# Design review: a minibinder for a putative phosphothreonine lyase domain

The target was a putative phosphothreonine lyase domain-containing protein from Streptomyces lydicus.

Target sequence: MPTKWFGKWLLFPPLSLLDSSWGTIRTAIEDGQLDYGAKVGTLGHTMEGTDPARRPICIYTRDWRDTAEVHRTLTVLRDLGFKESLSYKTDEDTRRGRYGKGASTYRAAAASKHLIIPRRTREILDYFHAGRGQARRAANARLTCTRSARQR

Starting binder, the first reference: MALYYFAYDKIIKKVKKLSDEELKKYPPFLVVEEGGWLWIWRKKEDETEEDIEELLKWIKENSKYP

All structures and changes in binding described here were predicted by computation, not measured.

## Mutant 1: E54Y+Y65D

The binder's helical E54 grazed target M1, and its tail residue Y65 lay against target T94 and R95. Predicted binding was unchanged, and the reference stayed. Y54 reached target P2 while D65 lost target R95, so the changes may have been minor or offsetting.

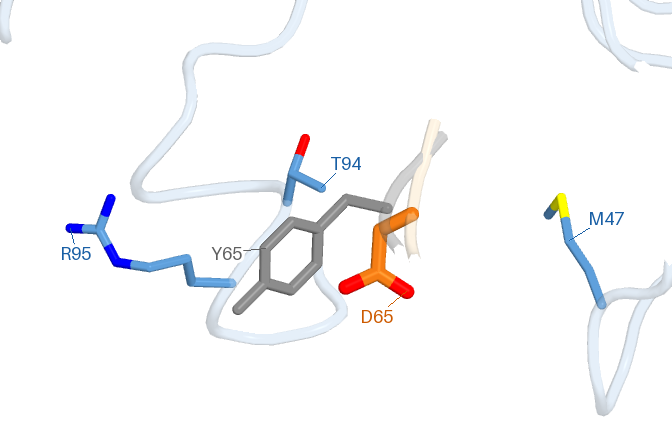
Y65D is shown near target M47, T94 and R95, with the old side chain gray, the new one orange and target residues blue. These views use one predicted model apiece and draw its polar contacts as dashes; the discussion ignores those that don't recur across predictions.

## Mutant 2: W37Y+Y65D

The same tail replacement accompanied one in the binder's third strand, where W37 covered target K39, V40, G41, H45, P56 and C58. This mutant was predicted to bind better and became the reference. Y37 lost target C58 but hydrogen-bonded to target H45. A ring with a polar tip may suit this site, although W37Y was never tried alone.

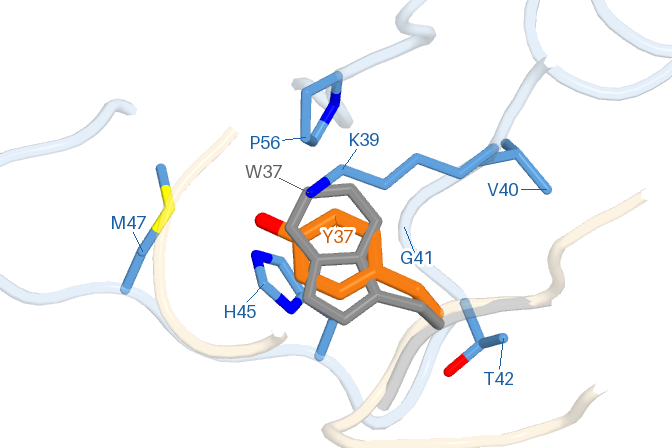
W37Y is shown near target K39, H45 and P56.

## Mutant 3: E54K+L55I

In the binder's second helix, E54 touched target T3 and L55 touched target F6. The calculation favored neither design, so the reference was kept. K54 only brushed the target, and I55 met target M1 instead, suggesting tolerant positions.

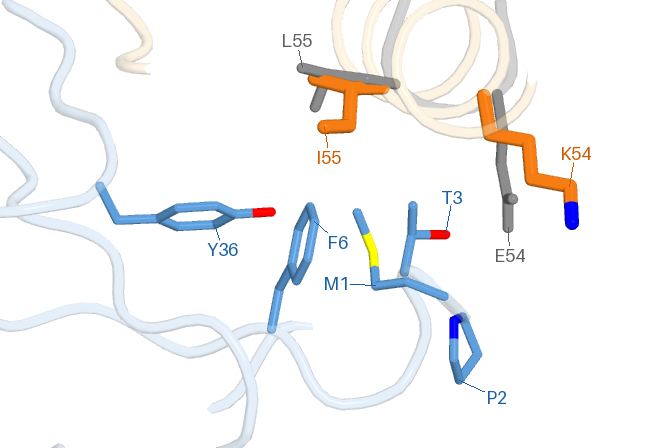
E54K+L55I is shown near target M1, T3 and F6.

## Mutant 4: I40V+K43F+D65H

Binder I40 rested on target W22 and I29, K43 had no lasting partner, and D65 touched target T94. Predicted binding stayed level, and nothing was carried forward. The shorter V40 lost target I29 but kept its backbone bond to target A38, which may have mattered more. F43 stayed free, and H65 reproduced the aspartate's contacts.

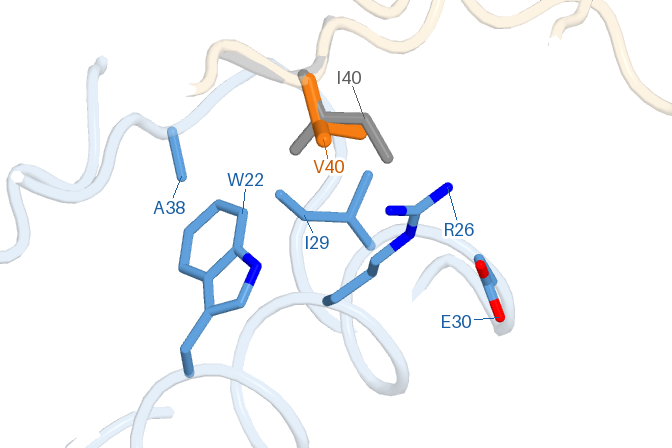
I40V is shown near target W22, I29 and A38.

## Mutant 5: G36S+Y37N+R42W

Binder G36 bonded through its backbone to target T42, Y37 covered the patch around target H45, and R42 hydrogen-bonded to the backbone of target I29 and E30. The mutant was predicted to bind far worse and was dropped. It could not be placed reliably, leaving no contacts to interpret. Disturbing both ends of the binding strand at once was a plausible cause.

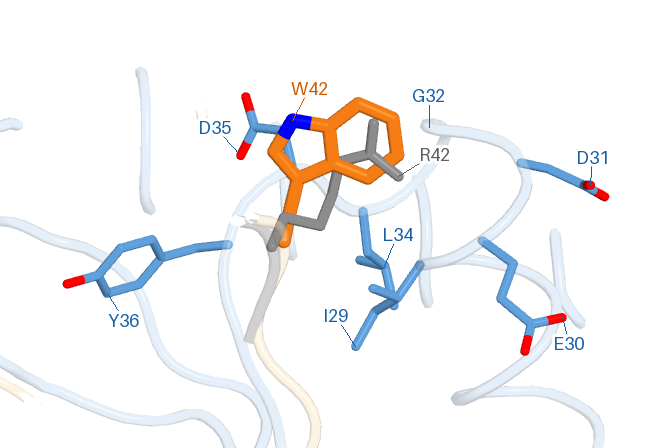
R42W is shown near target I29, E30, D35 and Y36.

## Mutant 6: W39F+R42Y

On the binder's third strand, W39 leaned on target K39 and Y60, while R42 bonded to target I29 and E30. The pair was predicted to weaken binding and was set aside. F39 no longer reached target Y60, and Y42 kept its backbone pairing with target Y36 but lost the arginine's side-chain bonds. Either the smaller ring or the missing hydrogen-bond donors could have been responsible.

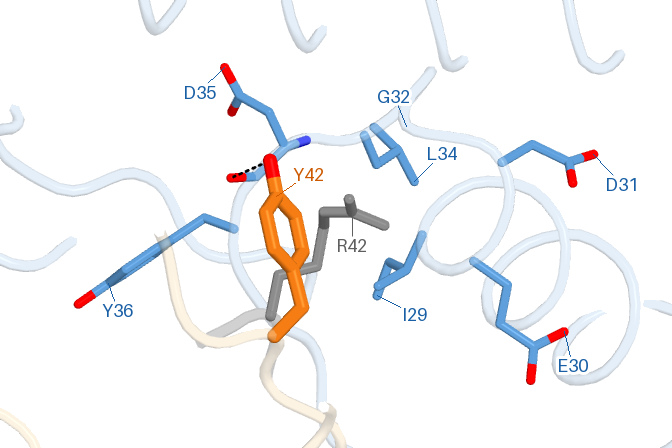
R42Y is shown near target I29, E30 and Y36.

## Mutant 7: F29W+Y37F+P66S

The binder's loop residue F29 touched target I29 and E30, Y37 bonded to target H45, and the terminal P66 sat against target M47 and P56. Predicted binding was reduced, so the reference stood. W29 lost target I29, S66 lost target P56, and F37 kept its packing but had no hydroxyl for target H45. Any of these losses might have contributed.

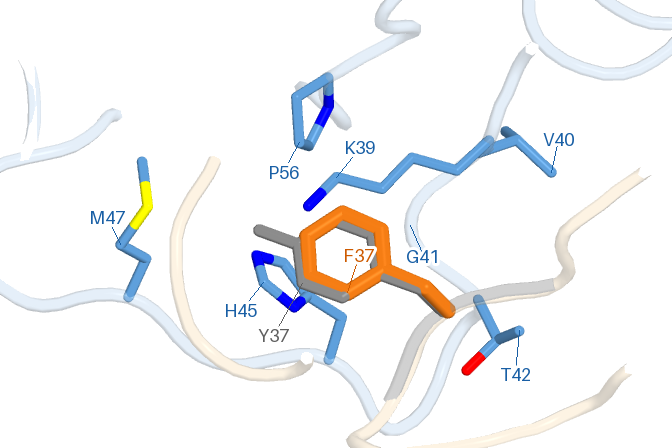
Y37F is shown near target K39, H45 and P56.

## Mutant 8: L30P+K43F+N62E

Binder L30, in a loop, and K43, on the third strand, had no lasting contacts, while the helical N62 skimmed target K39 and D91. The calculation favored this mutant, which became the reference.

The binder shifted its pose. E62 formed salt bridges with target K8 and K39 and a hydrogen bond with target Y60, and binder Y5 reached target R26 and E30. P30 made only light contact and F43 none. The lysines probably suited a carboxylate despite nearby target D91, though proline's restriction of the loop may also have helped.

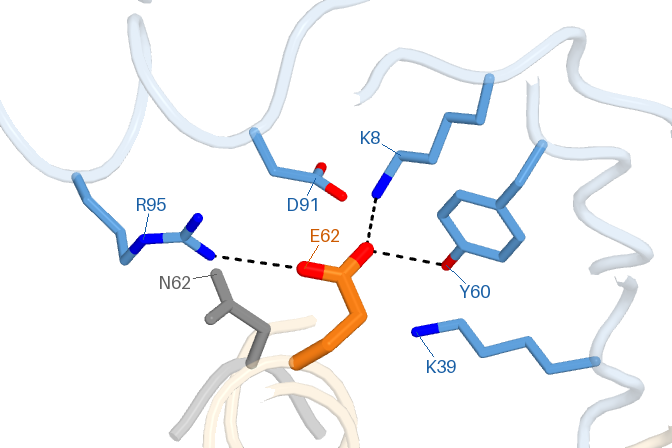
N62E is shown near target K8, K39, Y60 and D91.

## Mutant 9: G35Y+W41I+D65H

The binder's loop residue G35 brushed target T42, G44 and H45; W41 spanned target F6, Y36, G37 and Y60; and D65 now only grazed target K39 and R95. These replacements were predicted to strengthen binding and were all kept.

The backbone of Y35 bonded to target T42, and H65 restored the tail's hold on target K39 and T94. I41 touched only target Y36, so a large ring there appeared dispensable. Removing a negative charge near binder E62 may have helped, but no replacement was isolated.

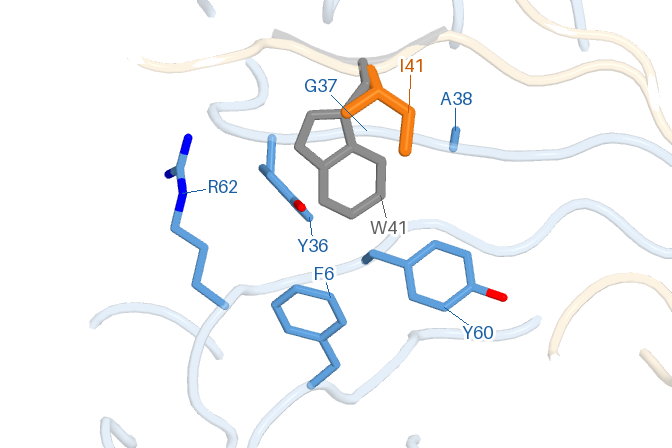
W41I is shown near target F6, Y36 and Y60.

## Mutant 10: Y37P+E62V+P66A

Binder Y37 lay along target K39 to G41, E62 paired with the target's lysines, and P66 touched target M47 and P56. Predicted binding was sharply reduced, and the mutant was discarded. No trustworthy pose emerged. Proline may have distorted the strand, and valine could not have supplied the salt bridges.

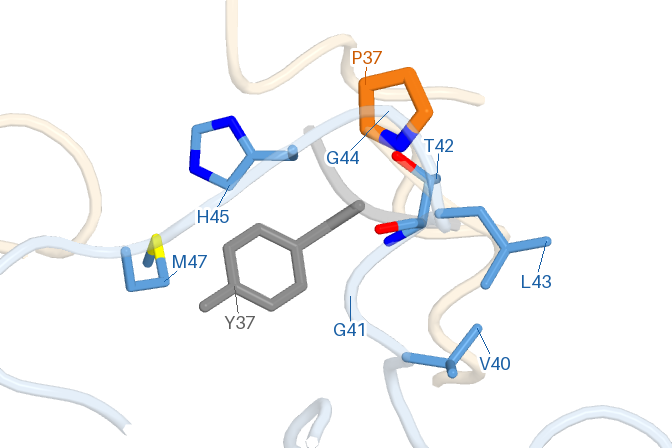
Y37P, laid onto the earlier design's pose, is shown near target V40, G41 and H45.

## Mutant 11: V31L+G36R

In the binder's loop, V31 touched target L43 and G36 paired with the backbone of target T42. The mutant was predicted to bind about as well and was not adopted. L31 added target D19 and R36 reached target H45 and M47, but binder H65 lost its contacts, possibly cancelling those gains.

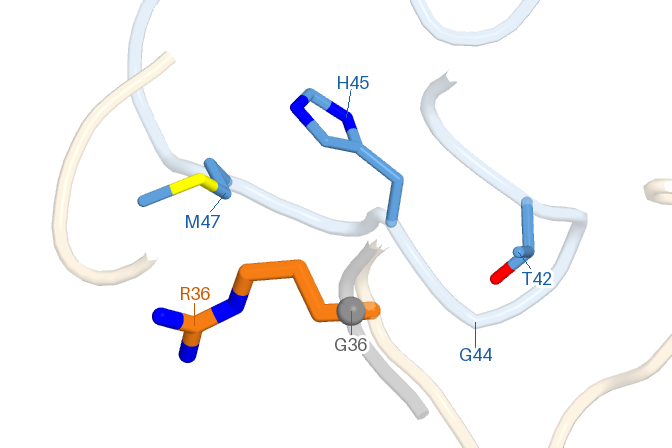
G36R is shown near target T42, H45 and M47.

## Mutant 12: F29N+V31L

By now binder F29 lay against target D19, W22, V40 and T42, with V31 still on target L43. The pair was predicted to boost binding and gave the new reference.

N29 hardly met the target, but L31 reached target L18 and D19, binder P30 settled on target W22, and binder V32 gained a backbone bond to target L43. Removing the bulky ring may have let the loop seat better. However, similar gains accompanied V31L in mutant 11, so the contacts did not fully explain the difference.

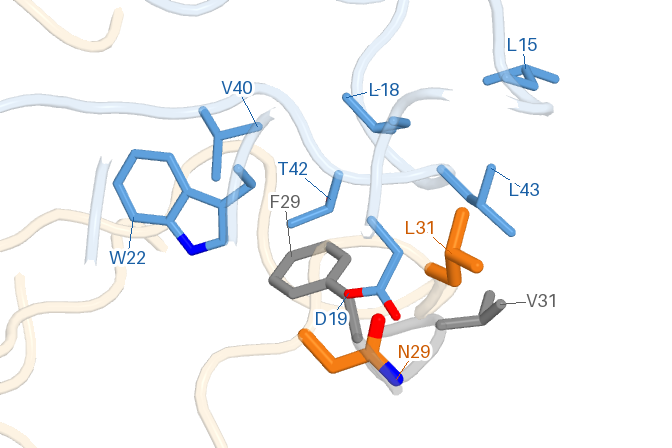
F29N+V31L is shown near target L18, D19, W22 and L43.

## Mutant 13: V32I+W39F+E62N

Binder V32 paired with the backbone of target L43 and G44, W39 touched target K39 and Y60, and E62 bridged target K8 and K39. The calculation disfavored this mutant, and the reference remained. I32 kept the pairing, but N62 lost the salt bridges, and both F39 and N62 lost target Y60. The missing charge was a likely cost, although W39F had also appeared in the disfavored mutant 6.

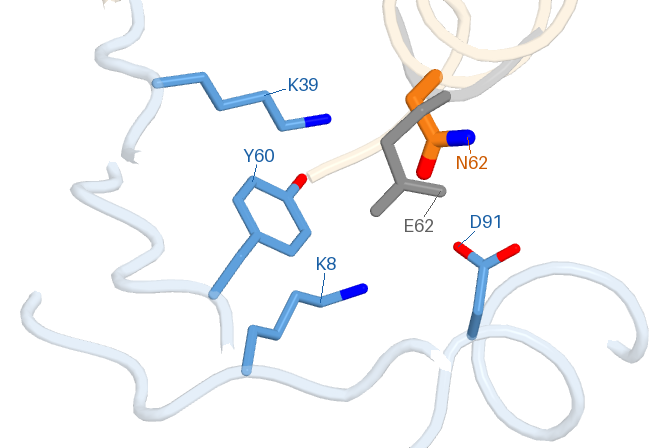
E62N is shown near target K8, K39 and Y60.

## Mutant 14: P27F+Y37W

The binder's loop residue P27 had no regular partner, whereas Y37 hydrogen-bonded to target H45. The replacements were predicted to diminish binding greatly and were rejected. W37 lost target H45, F27 found no partner, and binder L3 and Y5 lost their hold on the target helix. The larger ring, a loop loosened by losing proline, or both could have unseated these contacts.

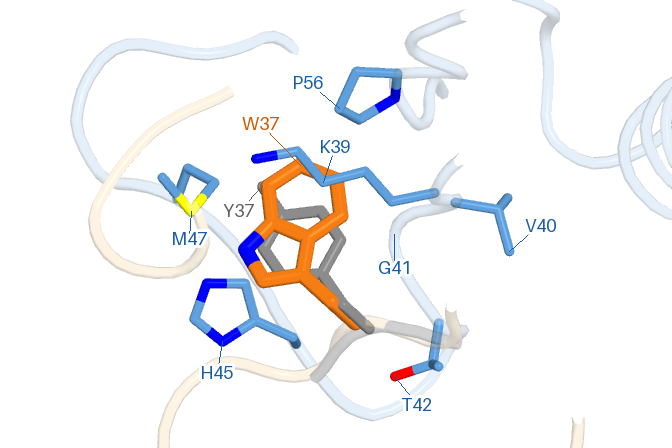
Y37W is shown near target K39, H45 and P56.

## Mutant 15: P27F+Y35G+L38F

Binder P27 stood clear, Y35 grazed target T42, and the strand residue L38 touched target V40 and T42. This mutant was predicted to bind much worse and was not kept. F38 added target W22 and G35 made only light contact, while binder Y5 lost target R26 and binder K10 lost target G44. Sharing P27F with mutant 14 suggested, without proving, that the proline supported the loop's shape.

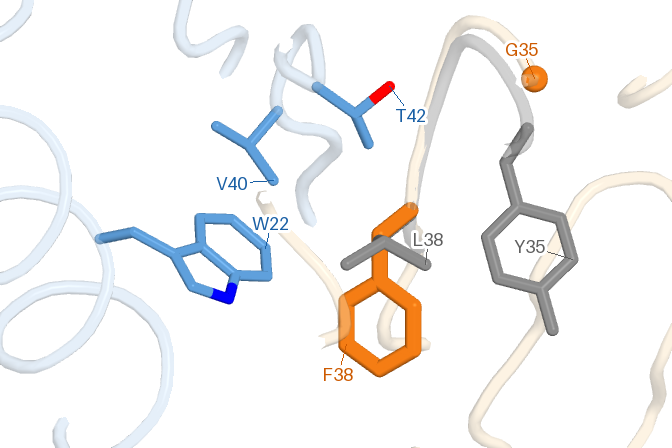
Y35G+L38F is shown near target W22, V40 and T42.

## Mutant 16: L38F+I40V

Binder L38 rested on target V40 and T42, and I40 on target W22, I29 and E30. Predicted binding was essentially unchanged, leaving the reference in place. Both new residues kept their backbone pairing, and binder V40 traded target E30 for R26. Other hydrophobic side chains seemed acceptable here, making L38F a less likely explanation for mutant 15.

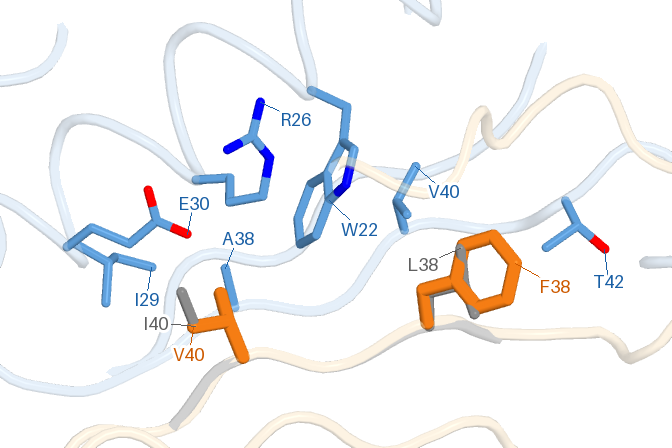
L38F+I40V is shown near target W22, R26, I29 and V40.

## Mutant 17: Y5D+E33Y+Y35M

On the binder's first strand, Y5 lay against target R26 and hydrogen-bonded to target E30, while E33 and Y35 skimmed the target's T42 to G44 loop. The calculation strongly disfavored the mutant, which was dropped. None of the new residues held a contact, and binder K10 lost target G44. Aspartate was perhaps too short and repelled by target E30, though the loop replacements may have shared the blame.

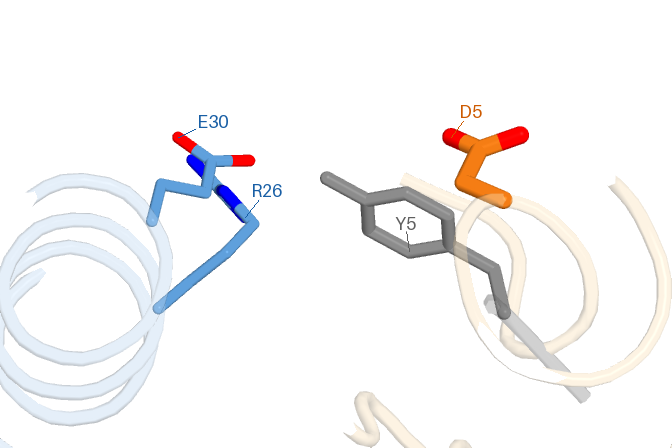
Y5D is shown near target R26 and E30.

## The best design and what the target favored

Mutant 12 was the best overall and was predicted to bind far better than the start, with a confidently modelled interface. Relative to the start, it carried F29N+L30P+V31L+G35Y+W37Y+W41I+K43F+N62E+Y65H.

Final sequence: MALYYFAYDKIIKKVKKLSDEELKKYPPNPLVEEYGYLWIIRFKEDETEEDIEELLKWIKEESKHP

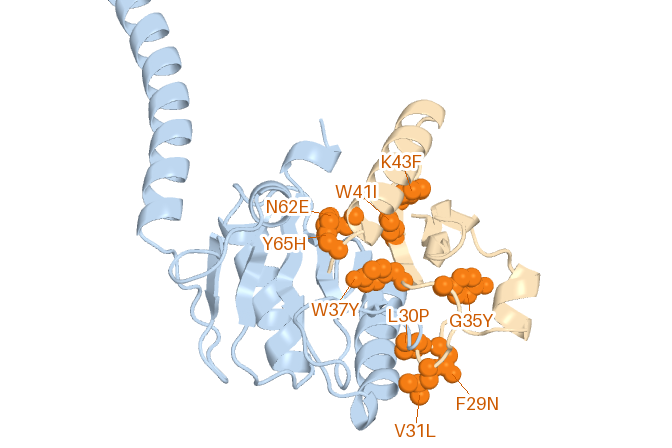
The final complex is shown with the target pale blue, the binder pale orange and side chains that differ from the start as orange spheres.

The predictions favored a binder whose residues 36 to 42 paired with the backbone of target Y36 to T42. Along that stretch they preferred tyrosine at 37 for target H45, hydrophobic residues at 38 and 40, tryptophan at 39 for target Y60, and arginine at 42 for the backbone of target I29 and E30. Around it, they favored glutamate at 62 between target K8 and K39, tyrosine at 5 against target R26 and E30, and a loop presenting nonpolar P30 and L31 to target L18, W22 and L43.

Binder positions 43, 54, 55 and 65 appeared tolerant. The calculation disfavored combinations that removed P27, replaced Y37 or R42, shrank W39, neutralized E62 or put an acid at position 5, although each of these warnings came from replacements made in groups.